# A minibinder against superoxide dismutase

The starting design is a helical minibinder of 92 residues that lies across a loop-rich face of Cu-Zn superoxide dismutase.

Target sequence: MVRDRLRVMEQKINTITGTATFTEKNGKVTFVAKIAGLQPGIHAIHIHEKSDCSASDGSSAGGHWNPTFKKHGKWGIEEHHKGDIGNFTADEKGNGTITLTTDEWSIGGEDATKDILGKGLIVHQGADDFVSQPAGNAGARVACSAIIK

Starting design: QKVEKEIDKVLDEFFEILKKNNSAADAHEIIDLLKLAFQRPDVTKKDVVKSVKTFKKKRDPNLKIDIPELIKFYDKIQKLRKKREALKKANQ

The predicted pose of the binder on its target:
Amino acid sequence: MVRDRLRVMEQKINTITGTATFTEKNGKVTFVAKIAGLQPGIHAIHIHEKSDCSASDGSSAGGHWNPTFKKHGKWGIEEHHKGDIGNFTADEKGNGTITLTTDEWSIGGEDATKDILGKGLIVHQGADDFVSQPAGNAGARVACSAIIK
Amino acid sequence: QKVEKEIDKVLDEFFEILKKNNSAADAHEIIDLLKLAFQRPDVTKKDVVKSVKTFKKKRDPNLKIDIPELIKFYDKIQKLRKKREALKKANQ
């Protein structure tokens, strides 16, 4: 089980808080994120290469986590990154929740193309368009969480 | 191995060039395109250029990227991919 608090990327006026939880059971990982302080509307959430949330703009997390060298896409279609979680909606109070259960991830283990440890979870200001390469043109990184034990 | 270290150096060089006039986040997205092209022969020079132009149009009209320089780095990574393939055959 991996749980961490979301770290606010500096947008001068945004105060974003929340939790991200990954739980492995029966060969599947269930991801749950509960996030507050977002602008109302649709936001993308993706896994990036590094568990480094130290840069104020989220750039320290690096590029997208794509260990299988697929094109960016919608979760569940043939071409998508291992980190292409997708979109969720923040309500008028700025609250959003997203859940995903998948066998494409693991917490640790020997298959590096599945192992989410050492990666960074990034929430974006805008929506993923599911087609634009390399990242769906989702906009600025507004929250970061390290996926570590 | 040795070729993988060479590709990392080429990508790091281009990343530093991109950061001169762009955010590090935008630079990472452009580098992600070249990383994909290194692994996927079906991601062509035209595909990479088109993706960069789409990125500029949709995300950041002020993206400052020299297309001839992008092509230079694309060609560098394609030479390294072919070198890796040749080394794999030699070791069969």

Along the binder's second helix, H28 meets target G62 and G63, E29, D32 and L33 gather around target P134, and L36 rests against target F69 and K71. In the following loop, R40 forms a salt bridge with target E79, while R59 on the third helix reaches target G139. All structures and outcomes here are computed, and none has been checked by experiment.

Each trial mutates the working design, the best binder up to that point.

## The second helix and its neighbours

What happens with H28E/D42T? Predicted binding is much weaker. H28 hydrogen-bonds to the backbone of target S59, and D42, in the loop, grazes target K71. The variant cannot be placed reliably. Glutamate may be repelled by nearby target E49, but the two mutations are not tested separately.

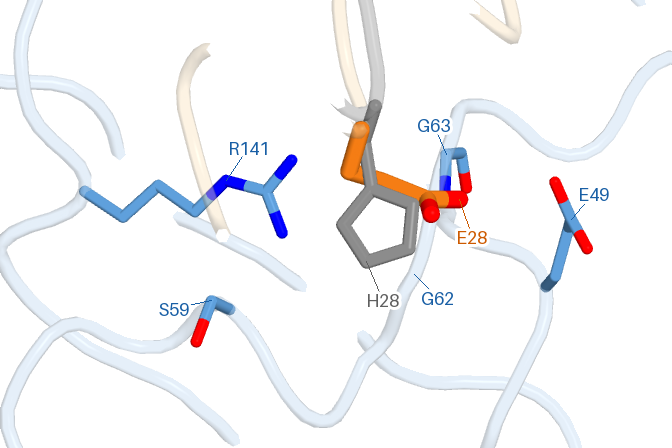
H28E laid onto the earlier pose, with the old side chain gray, the new one orange and target residues, including E49, S59, G62 and G63, blue. Here and below, any dashes link polar atoms that lie close in one sampled model; the text counts only contacts that most of the models share.

How does E29Q fare? It makes predicted binding much weaker. E29 lies against target P134, and with glutamine there is no dependable binding position. Because the two side chains are similar in size, the negative charge probably matters, although contact with a proline does not explain why.

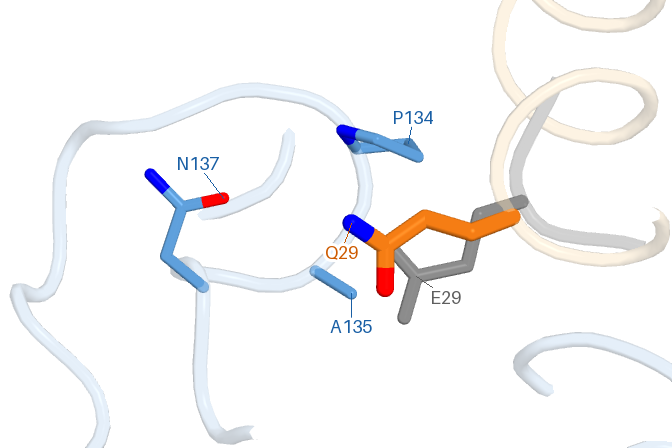
E29Q beside target P134, A135 and N137.

What does L36D/F55L do? The pair is predicted to bind far more weakly. L36 sits against target F69 and K71, whereas F55 on the third helix only brushes target N137. The variant's placement is uncertain. Putting a charge beside an aromatic ring is plausibly costly, though F55L may contribute.

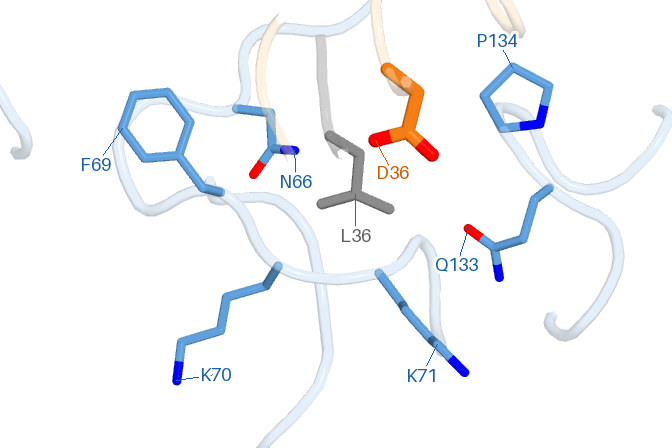
L36D near target F69, K70 and K71.

## The third helix and the glycine patch

What follows from T54N/Q78E? Predicted binding is stronger, and both mutations enter the working design. T54 only skims target S132 and N137, while the longer asparagine hydrogen-bonds to S132. Position 78, on the fourth helix, has no steady target contact before or after, so the new bond is the likelier cause.

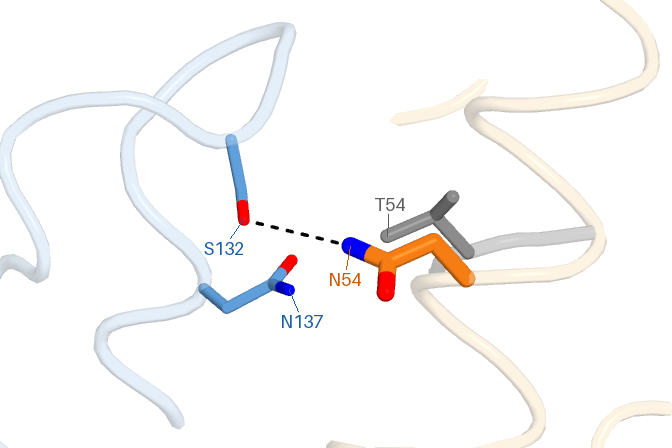
T54N with target S132 and N137.

How about L36I/F55R? Much weaker binding is predicted. Leucine's fit against target F69 and K71 and phenylalanine's light touch on target N137 give way to a complex that cannot be modelled with confidence. Isoleucine branches closer to the backbone and may fit poorly, or arginine may disturb the binder's own packing.

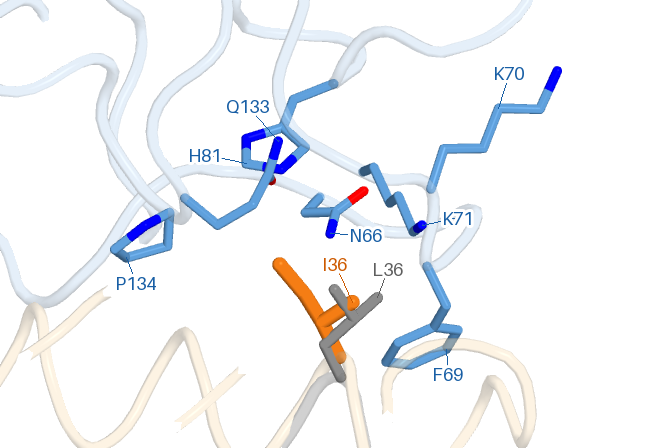
L36I among target N66, F69, K70 and K71.

What comes of H28Y/S51D? It strengthens predicted binding, and both mutations are carried forward. Y28 stays against target G62 and G63, though histidine's hydrogen bond to target S59 is lost. Glycines leave the backbone exposed, which may suit a broad ring. D51 also makes fuller contact with target Q133 than serine does, so either mutation could be responsible. Elsewhere, L36 gains contact with target K70, E29 loses a hydrogen bond to target H64, and D42 loses a salt bridge with target K71.

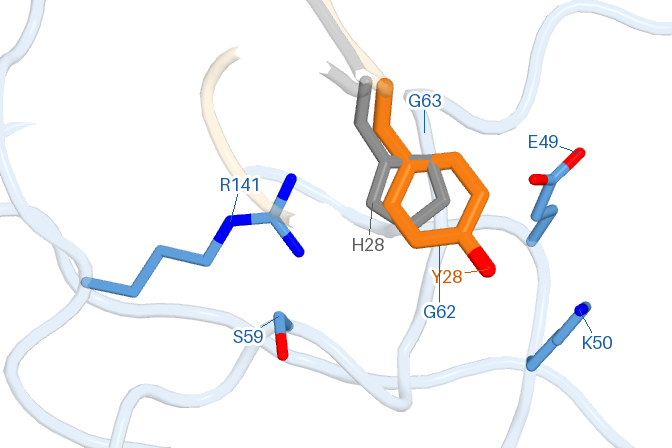
H28Y beside target S59, G62 and G63.

## The connecting loop and the second helix

What is the effect of Y28F/R40L? Predicted binding weakens. F28 keeps the contacts with target G62 and G63, but L40 merely grazes target F69 and K71, giving up arginine's salt bridge to target E79 and hydrogen bond to the F69 backbone. Those losses are the likelier cause, though the missing hydroxyl at position 28 may count too. Meanwhile, E29 regains its bond to target H64, and D32 nears the like-charged target E49.

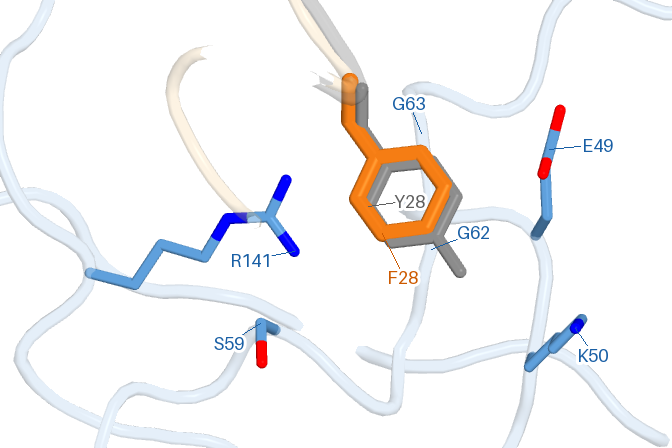
Y28F near target K50, G62 and G63.

And R40Y on its own? This variant has much weaker predicted binding. No reliable arrangement replaces the one in which arginine holds target F69 and E79. Tyrosine cannot form the salt bridge, suggesting that this site prefers a long, positive side chain.

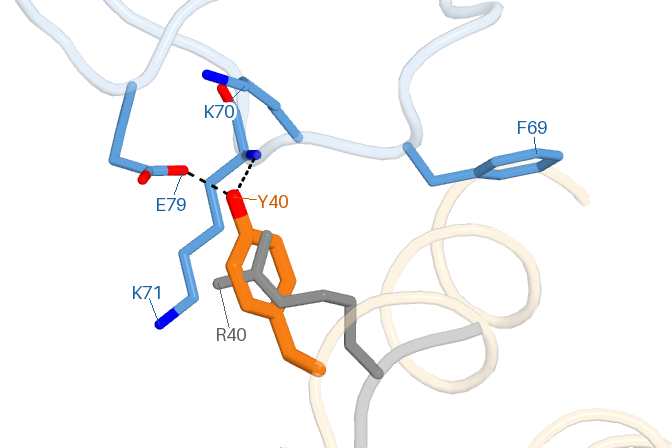
R40Y with target F69, K71 and E79.

Where does E29W lead? It leads to weaker predicted binding. Tryptophan keeps the contact with target P134 and adds target H48, G63, H64, A135 and R141. Y28 also gains a hydrogen bond to target K50, while D32 approaches target E49. The extra contacts apparently fail to make up for losing the acid, consistent with E29Q.

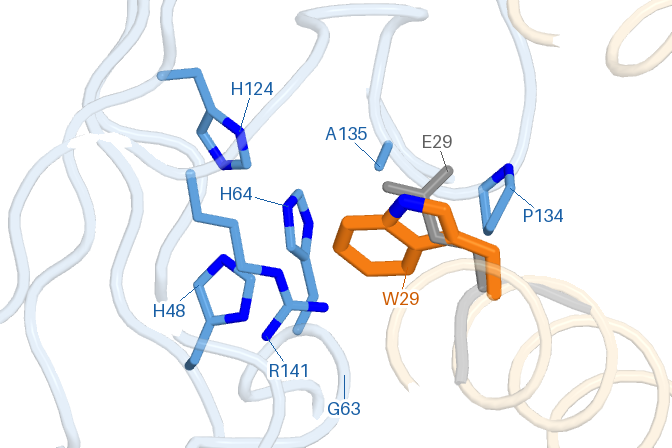
E29W among target H48, H64, P134 and R141.

What does A25I change? Predicted binding stays about the same, so the working design keeps alanine. A25 touches target R141, and isoleucine also reaches target D57 and S59. However, N54 loses its hydrogen bond to target S132, which may cancel any benefit.

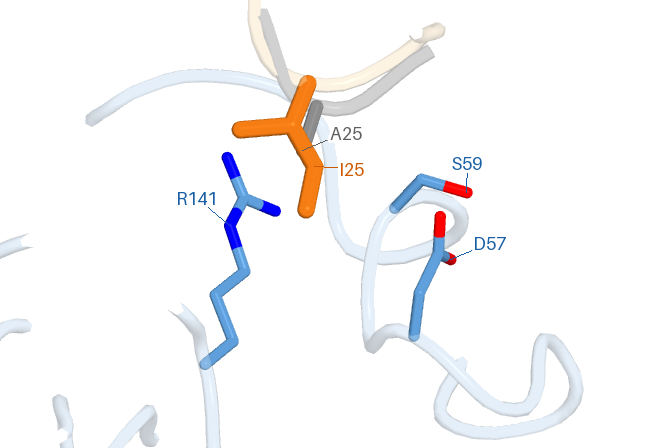
A25I beside target D57, S59 and R141.

## The target loops around F69 and G139

How does L36H/R59M turn out? Predicted binding becomes far weaker. H36 keeps target K70 and K71 but loses F69. M59 touches target N137, yet its side chain cannot replace arginine's hydrogen bond to the backbone of target G139. N54 also lets go of target S132, although E29 gains contact and a hydrogen bond with target H64. Either mutation could account for the decline.

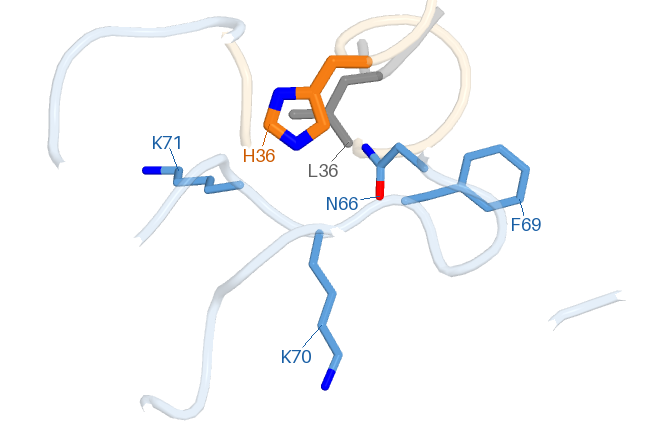
L36H near target F69, K70 and K71.

What about R59Q? Stronger binding is predicted, and glutamine joins the working design. Arginine engages only target G139, whereas glutamine rests against target N137 and G139 and hydrogen-bonds to the backbones of both A138 and G139. A shorter side chain that can both donate and accept hydrogen bonds seems to suit this loop. E29 also recovers its bond to target H64, and D32 moves near target E49.

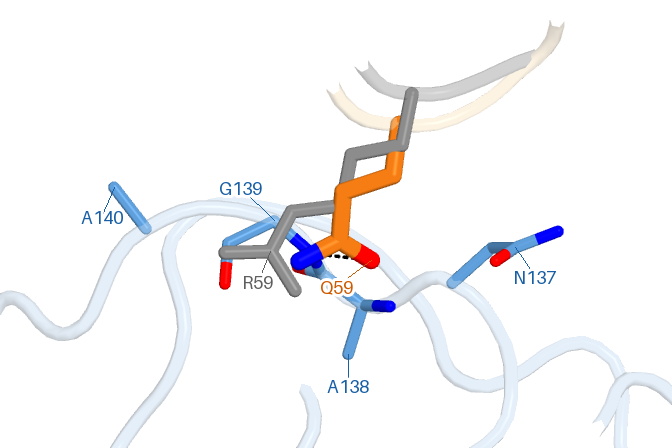
R59Q with target N137, A138 and G139.

What results from R40N/Q59R? Predicted binding is weaker. N40 keeps the hydrogen bond to the backbone of target F69 but loses the salt bridge to target E79. R59 touches target G139 without glutamine's backbone bonds. Undoing R59Q could be enough to explain the result, so the effect of R40N is unclear.

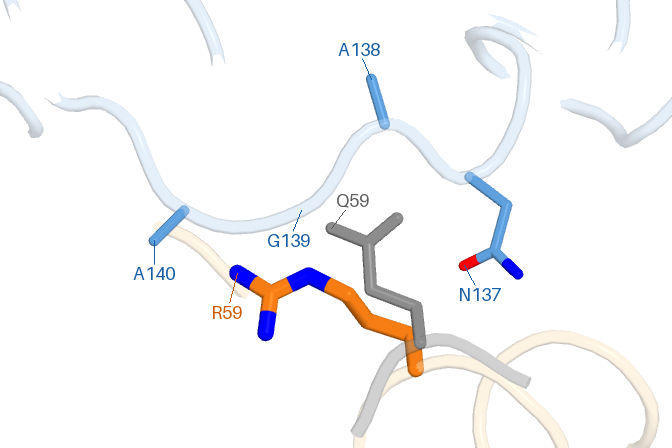
Q59R beside target N137, A138 and G139.

## Charged positions across the interface

How does the binder respond to E29K/R40V? Its predicted binding is much weaker. E29 bonds to target H64 and touches P134, while R40 holds target F69 and E79. With one charge reversed and the other removed, the binder has no trustworthy placement. Single mutations at both positions also weaken predicted binding, so both changes may contribute.

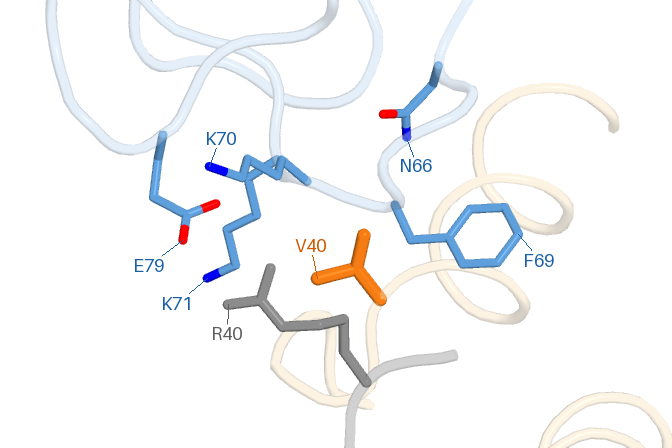
R40V near target F69, K71 and E79.

What does Y28S/D51R bring? It greatly weakens predicted binding. The variant's contacts are too uncertain to describe. Serine removes the ring that covers target G62 and G63, and arginine puts a larger, oppositely charged side chain at the position facing target Q133. Their effects cannot be separated.

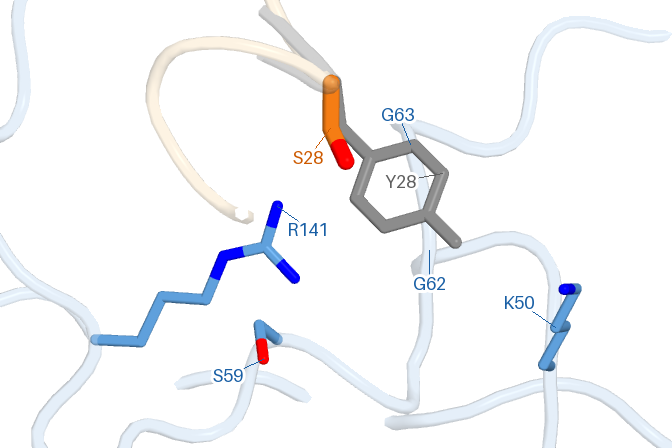
Y28S laid onto the earlier pose, with target S59, G62 and G63.

How does D32F/L36K compare? Predicted binding is far weaker. Despite lying near the like-charged target E49, D32 hydrogen-bonds to the backbone of target H64 and touches P134. The variant settles into no reliable position. Phenylalanine's side chain cannot make that bond, and lysine may be repelled by target K70 and K71, which leucine contacts.

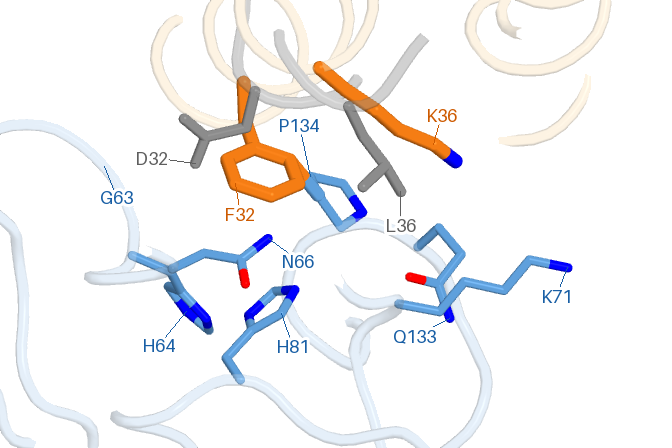
D32F/L36K among target H64, K71, Q133 and P134.

## The whole interface

The best design carries H28Y/S51D/T54N/R59Q/Q78E. Its predicted binding is much stronger than that of the starting design, and its interface is modelled with confidence.

Final design: QKVEKEIDKVLDEFFEILKKNNSAADAYEIIDLLKLAFQRPDVTKKDVVKDVKNFKKKQDPNLKIDIPELIKFYDKIEKLRKKREALKKANQ

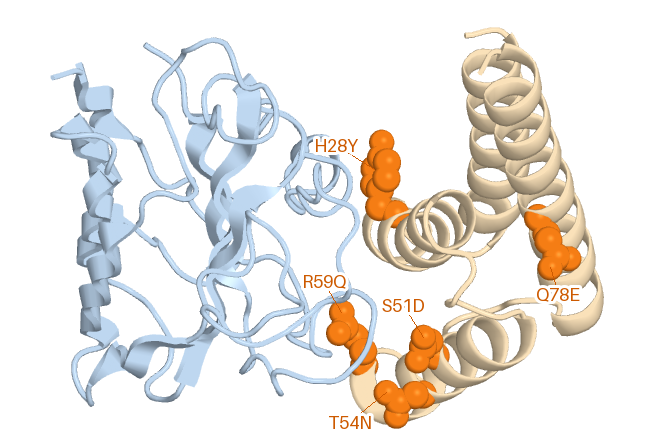
The final complex, with the target pale blue, the binder pale orange and side chains that differ from the start as orange spheres.

On the binder's second helix, the predictions favor an aromatic ring at 28 over target G62 and G63, glutamate at 29 beside target H64 and P134, and leucine at 36 against target F69, K70 and K71. They also favor keeping aspartate at 32 for the backbone of target H64, and arginine at 40 for target F69 and E79. On the third helix, they favor modest polar side chains: aspartate at 51 by target Q133, asparagine at 54 for target S132, and glutamine at 59 for the backbone of target A138 and G139.

Single mutations support the choices at 29, 40 and 59, while the others rest on paired changes. The predictions argue against removing the charge at 29 or 40, putting a charge at 36, dropping the ring at 28, or adding bulk merely to touch more of the target.